Changes to a nanobody modelled against a DUF721 domain-containing protein

The target is a DUF721 domain-containing protein from unclassified Alphaproteobacteria.

Target sequence: MKNFKKINELFSNITKQIYKRHDNNFLIILDNWKLIVGNHLSNKSFPKKLNKDNTLIVMVDNEYLLDFQYQTENFKKKINALLESNTICKIKY

Starting nanobody, numbered sequentially along the chain: QVQLQESGGGLVMTGGSLRLSCAVSGRTLSLLSVAWFRQAPGKEREFVSGMKLVRGTTYSADSVKDRFTISRDKTKNTVYLQMNSLKPEDTAVYYCAATSLIVTSDVWDVSDFSYWGQGTQVTVSS

Here is the predicted structure of the unmutated complex.
Amino acid sequence: MKNFKKINELFSNITKQIYKRHDNNFLIILDNWKLIVGNHLSNKSFPKKLNKDNTLIVMVDNEYLLDFQYQTENFKKKINALLESNTICKIKY
Amino acid sequence: QVQLQESGGGLVMTGGSLRLSCAVSGRTLSLLSVAWFRQAPGKEREFVSGMKLVRGTTYSADSVKDRFTISRDKTKNTVYLQMNSLKPEDTAVYYCAATSLIVTSDVWDVSDFSYWGQGTQVTVSS
């Protein structure tokens, strides 16, 4: 099924409602996901949650998993620059 | 879609102070950083002071960090540069700039900024 973009949008909206009371960092990441991973990869993924240990869980289309894995350090750098802190220590796919 | 207008420049004596203002209008919600740059005659435009907008963290070039302070008033969509202890070498056209890109390094480069004001002249005399 190739409706990942629509599923991503629906899940993102639900996630925003859950997190608006609890973790501003995750909402900042979610609102800026396209800037973090680029336009192409943002359509193949979505951030799922940010754990208490500062691990970011990201859902990705399996066809693009290696692309995400190769760029993990770049994504962490962009996220931490965006958050203005060294908050994110790990990204899991 | 974003417009920047500087004001507050002028002629001031060495040791004096000026406060520059940058009015930001248009589609401002996507902006992630605002900065002041300056260009002296015959020189390249250089970073002065900047602010990341998510948490308000500020950065300043070493040559001005003890004398210049960037700040903002969210209710007026205005960014300020307070310049104290001015020196003749601070003479320049000062530009306000903004970007919706994530600035990932401590080096604030002109090429990272998409929106620019027209500039305001600051002249420091002895």

All structures and binding effects here are model predictions, and experiments might show something different.

Step 1. Think of S100T as a neutral change for predicted binding. Ser100, in the binder's CDR3, only grazes target Leu35, and threonine does the same. The extra methyl group finds no new partner, and the starting design remains the parent sequence.

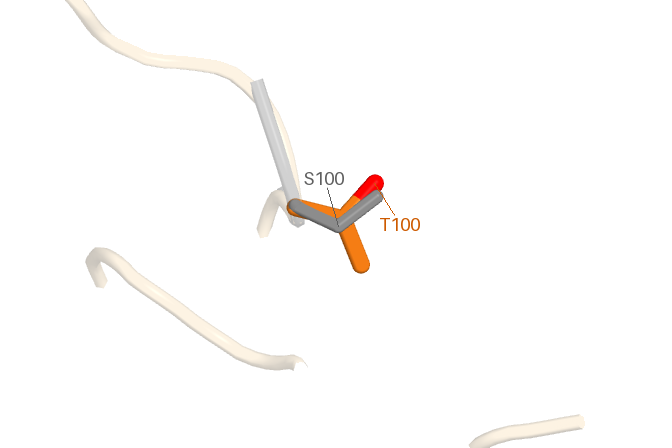
S100T, with no target residue close enough to draw; in all close-ups the old side chain is gray, the new one orange and target residues blue. Throughout, dashed lines are the polar contacts of just the one model drawn; the discussion ignores those that don't recur across predictions.

Step 2. The V54R variant is predicted to bind less strongly than the parent sequence. Val54 in CDR2 rests against target Ile28 and hydrogen-bonds through its backbone to target Glu84. The variant cannot be placed reliably, perhaps because a long, charged side chain is a poor match for this nonpolar contact. Valine stays.

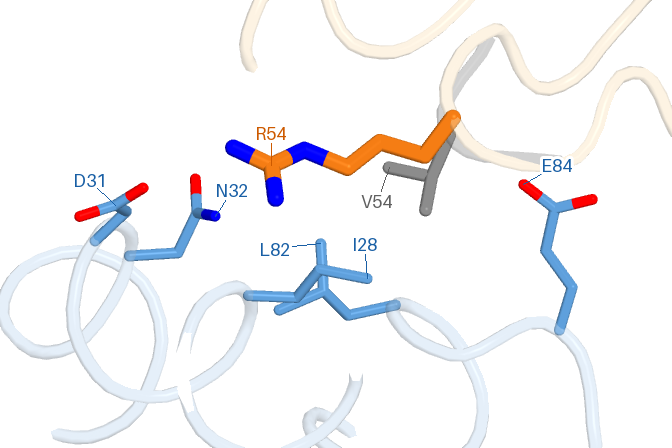
V54R laid onto the parent pose, near target Ile28, Leu82 and Glu84.

Step 3. With I102T in place, the modelled target is engaged less well than by the parent sequence. Ile102 in CDR3 nestles among target Leu35, Lys78, Ala81 and Leu82, all on helices. Threonine keeps the branching but is smaller and polar, which probably weakens this hydrophobic packing. No dependable pose emerges, and the change is dropped.

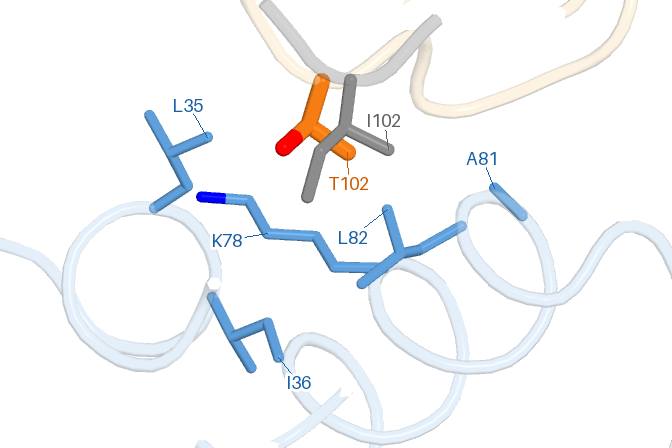
I102T laid onto the parent pose, among target Leu35, Ile36, Lys78, Ala81 and Leu82.

Step 4. L53R is a downgrade to predicted binding. Leu53 in CDR2 only brushes target Glu84, and with arginine the binding position becomes uncertain. Losing so slight a contact does not explain the result, although a positive charge near this glutamate is evidently no guarantee of a gain. Leucine stays.

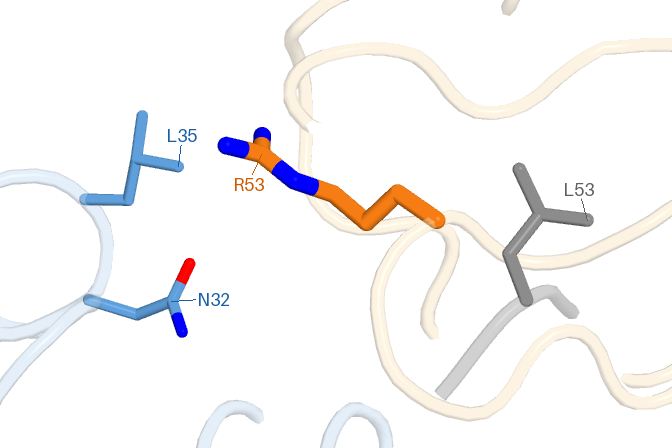
L53R, with target Asn32 and Leu35.

Step 5. The S100G/T104V variant is predicted to bind more strongly than the parent sequence. Gly100 skims target Leu35 as serine did. Thr104 in CDR3 packed against target Lys78 and Ala81, whereas Val104 lightly touches these and Lys77; binder Thr57 also gains packing against target Glu84. Valine may suit the hydrocarbon stems of the lysines, and glycine may let the loop adjust, but neither change can be credited alone. Both enter the parent sequence.

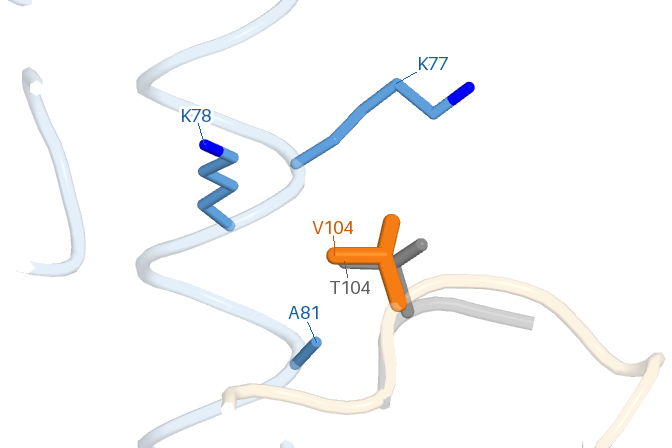
T104V, with target Lys77, Lys78 and Ala81.

Step 6. With T57K/I102W in place, predicted engagement is far poorer than with the parent sequence, and no reliable pose is found. Thr57 in CDR2 packs against target Glu84 and hydrogen-bonds to it through both backbone and side chain, while Ile102 now reaches target Ile36 as well as its earlier partners. Lysine removes the threonine hydroxyl and tryptophan may crowd the helices. Their effects cannot be separated, and neither is kept.

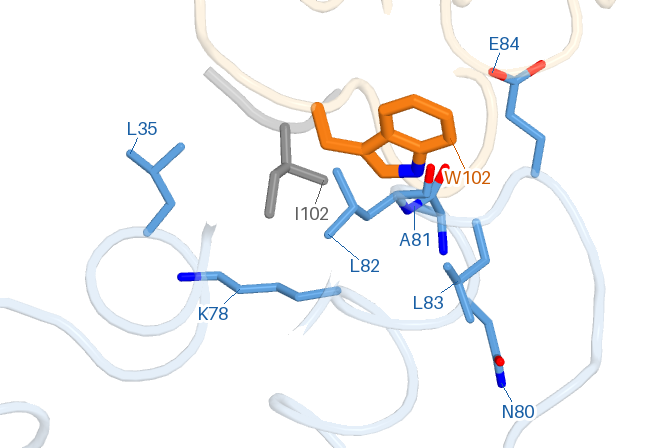
I102W laid onto the parent pose, near target Leu35, Lys78, Ala81 and Leu82.

Step 7. Think of L32E/R55I as a large downgrade to predicted binding. Leu32 in CDR1 lies against target Leu82, and Arg55 in CDR2 packs on target Glu84 while bonding to it through the backbone. The pair puts a negative charge at a nonpolar contact and removes a positive one beside a glutamate. Either could account for the lack of a settled pose, and both are discarded.

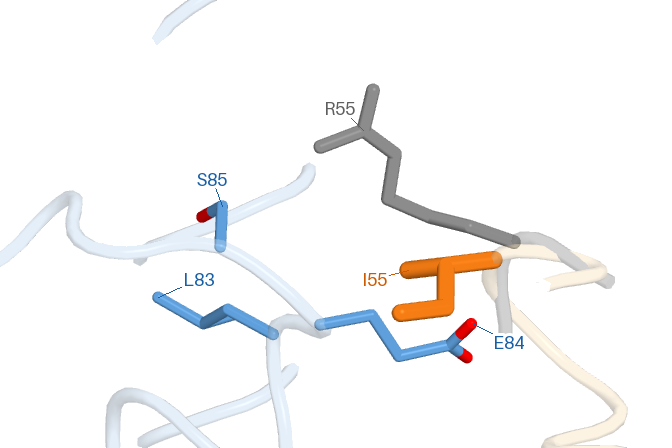
R55I laid onto the parent pose, near target Leu83, Glu84 and Ser85.

Step 8. The L32K variant is expected to bind far less strongly than the parent sequence. Lysine replaces the leucine that meets target Leu82, and the complex again cannot be modelled with confidence. This single change suggests that the contact needs a nonpolar partner, so Leu32 is retained.

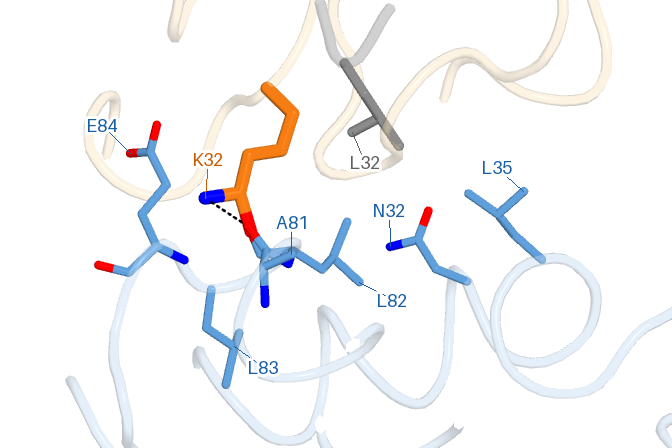
L32K, with target Asn32, Leu35, Leu82 and Glu84.

Step 9. With I102Y in place, the target is predicted to be engaged less well than by the parent sequence. The packing of Ile102 against target Leu35, Ile36, Lys78, Ala81 and Leu82 gives way to an uncertain pose. A broad, rigid ring probably fits poorly where the compact isoleucine sits, and the change is dropped.

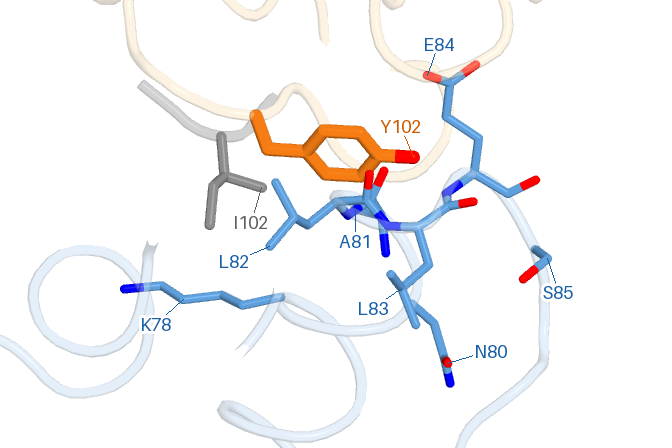
I102Y laid onto the parent pose, near target Lys78, Ala81, Leu82 and Glu84.

Step 10. L53M is a neutral change for predicted binding. Methionine gives up leucine's faint contact with target Glu84, and the backbones of binder Val54, Gly56 and Thr57 lose their hydrogen bonds to that residue. The contacts do not explain why these losses carry no apparent cost. The parent sequence is unchanged.

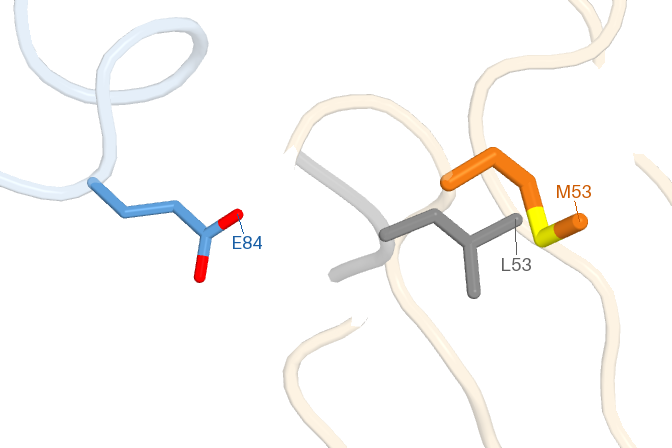
L53M, with target Glu84.

Step 11. The V54T variant seems, in the model, to bind less strongly than the parent sequence. Here the parent's Val54 contributes a backbone hydrogen bond to target Glu84. Thr54 loses it and rests against target Ile28, while binder Lys52 gains a hydrogen bond to the backbone of target Ala81. As with arginine, a more polar residue may sit awkwardly at this position, and valine stays.

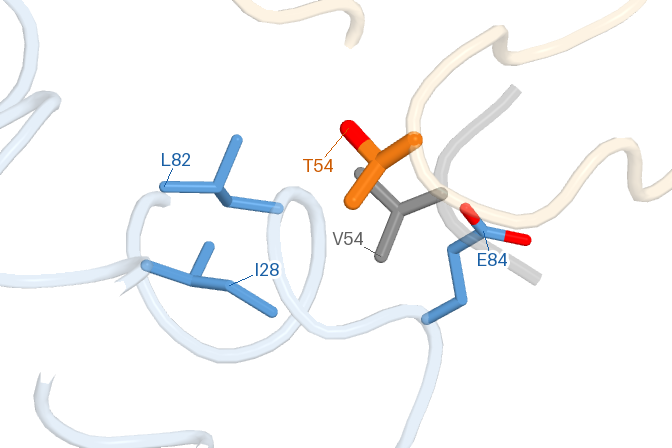
V54T, with target Ile28, Leu82 and Glu84.

Step 12. With I102L in place, predicted engagement is far poorer than with the parent sequence. Isoleucine's packing across the target helices is replaced by no trustworthy arrangement. Leucine has the same size and similar hydrophobicity but branches farther from the backbone, so shape appears to matter. Ile102 is retained.

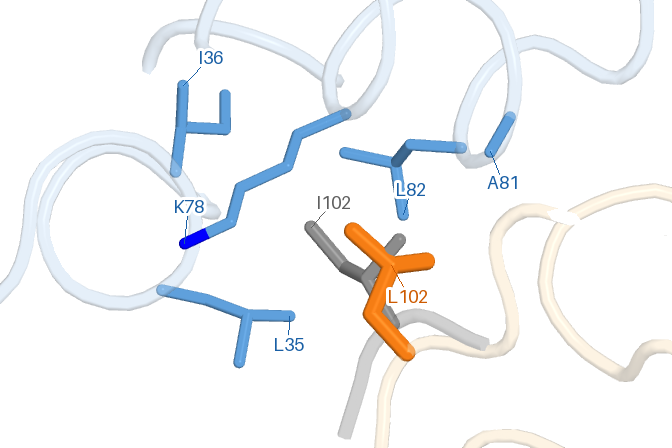
I102L, among target Leu35, Ile36, Lys78, Ala81 and Leu82.

Step 13. Think of W108P as an upgrade to predicted binding. Neither tryptophan nor proline at this CDR3 position makes lasting contact with the target, so the contacts offer no explanation. Proline restricts the backbone and might steady the loop carrying Ile102 and Val104. Pro108 joins the parent sequence.

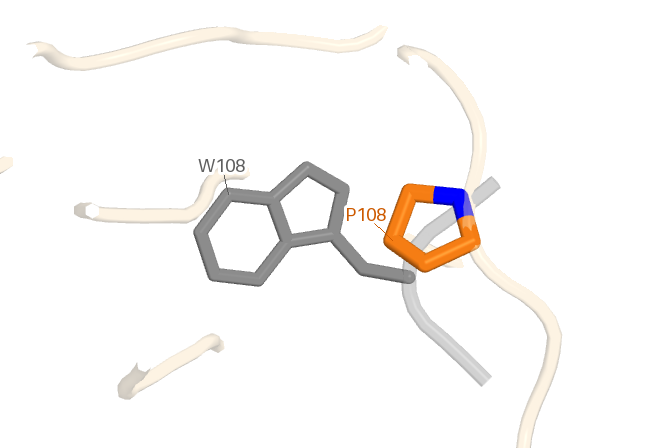
W108P, with no target residue close enough to draw.

Step 14. The K52R variant is predicted to bind more strongly than the parent sequence. Lys52 in CDR2 packs against target Glu84, and arginine keeps both that contact and the positive charge. Its broad, flat guanidinium group may complement the glutamate better, although no new bond appears. Arg52 is carried forward.

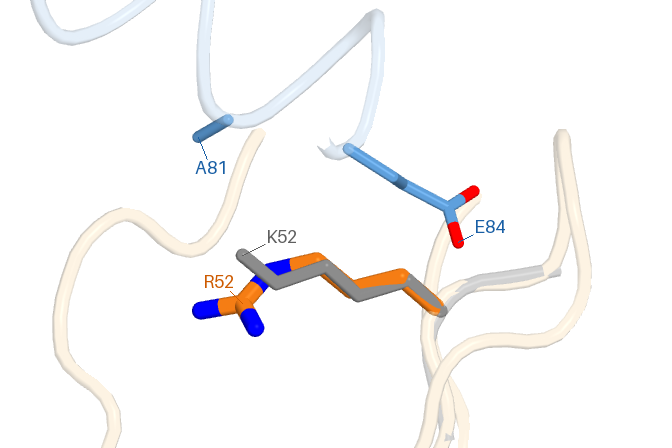
K52R, with target Ala81 and Glu84.

Step 15. With L32Q in place, the modelled target is engaged far less well than by the parent sequence. Gln32 leaves target Leu82, hydrogen-bonds to target Asn32 and packs against target Leu35, while binder Gly56 loses its backbone bond to target Glu84. The new polar contact apparently cannot replace leucine-to-leucine packing, consistent with the lysine and glutamate variants. Leu32 stays.

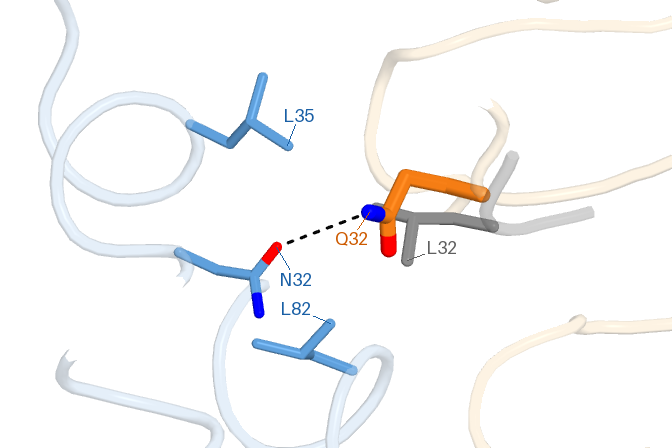
L32Q, with target Asn32, Leu35 and Leu82.

Step 16. S114D is a large downgrade to predicted binding. Ser114 in CDR3 has no persistent target contact, yet the aspartate variant yields no dependable pose. The interface does not account for this, though the added charge might disturb the loop. Serine is kept.

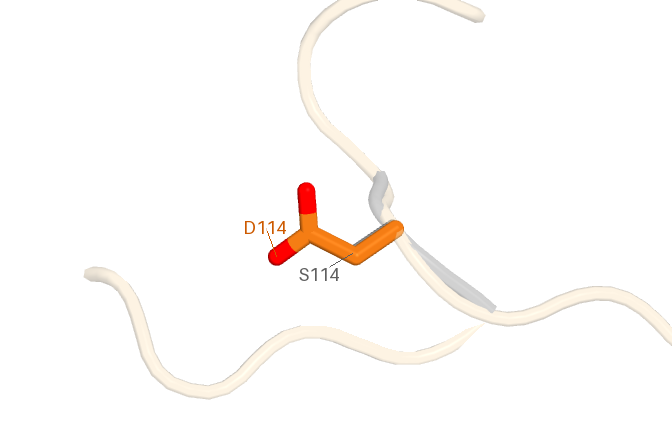
S114D laid onto the parent pose, with no target residue close enough to draw.

Step 17. The I102L variant, now made with Pro108 and Arg52 present, is again predicted to bind far less strongly than the parent sequence. Leu102 keeps isoleucine's contacts with target Leu35, Lys78 and Leu82 but misses Ile36. Binder Leu32 also parts from target Leu82, and binder Val104 from target Lys77. The altered branching seems to loosen neighbouring contacts too, and the change is dropped.

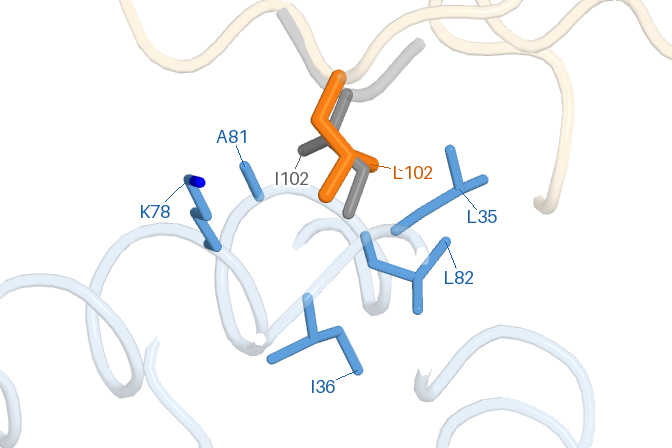
I102L, with target Leu35, Ile36, Lys78, Ala81 and Leu82.

Step 18. With G56Y/I102L in place, predicted engagement is far poorer than with the parent sequence. Tyr56 in CDR2 preserves glycine's backbone bond to target Glu84, but the pose shifts and Leu102 reaches only target Lys78 and Leu82. Binder Leu32 and Val104 again lose target Leu82 and Lys77, respectively. I102L alone causes a large predicted loss, so tyrosine's own effect is unclear. Neither change is kept.

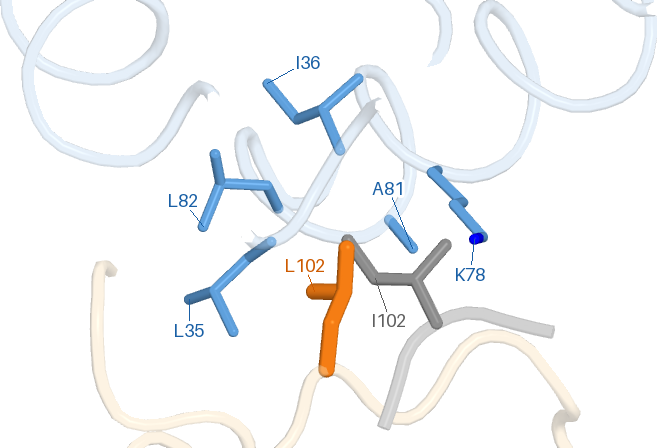
I102L in the double variant, with target Leu35, Ile36, Lys78, Ala81 and Leu82.

The best design carries K52R/S100G/T104V/W108P. It is predicted to bind far better than the starting nanobody, with moderate confidence in the modelled interface.

Final sequence: QVQLQESGGGLVMTGGSLRLSCAVSGRTLSLLSVAWFRQAPGKEREFVSGMRLVRGTTYSADSVKDRFTISRDKTKNTVYLQMNSLKPEDTAVYYCAATGLIVVSDVPDVSDFSYWGQGTQVTVSS

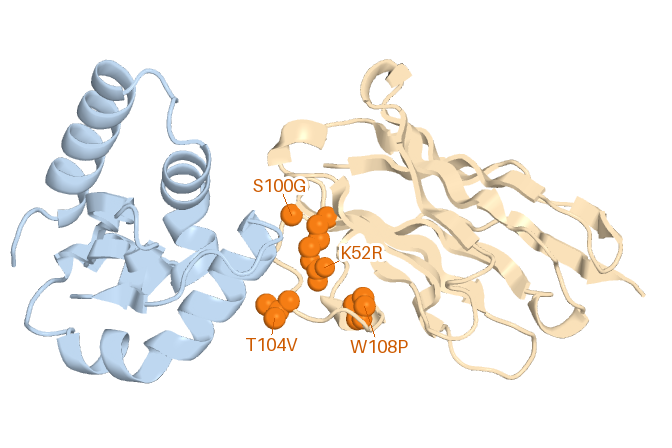
The final complex, with the target pale blue, the binder pale orange and side chains that differ from the start as orange spheres.

Against the target's helices, the predictions favor nonpolar side chains of a particular shape. Binder Ile102 covers target Leu35, Ile36, Lys78 and Leu82, and binder Leu32 also meets Leu82. Val104 lies against target Lys77 and Lys78, though its benefit is seen only together with Gly100.

Around target Glu84, they favor a CDR2 that combines packing with hydrogen bonds. Arg52, Arg55 and Thr57 pack against the glutamate, the backbone from Val54 to Thr57 bonds to it, and so does the Thr57 side chain. Val54 also rests on target Ile28, and Arg55 bonds to target Asn25 and the backbone of target Leu83. Away from the interface, proline is favored over tryptophan at binder position 108.

In the binder, the predictions argue against polar or charged residues at positions 32 and 54, arginine at 53 and aspartate at 114. At position 102 they disfavor every replacement tried, whether smaller, aromatic or merely branched differently.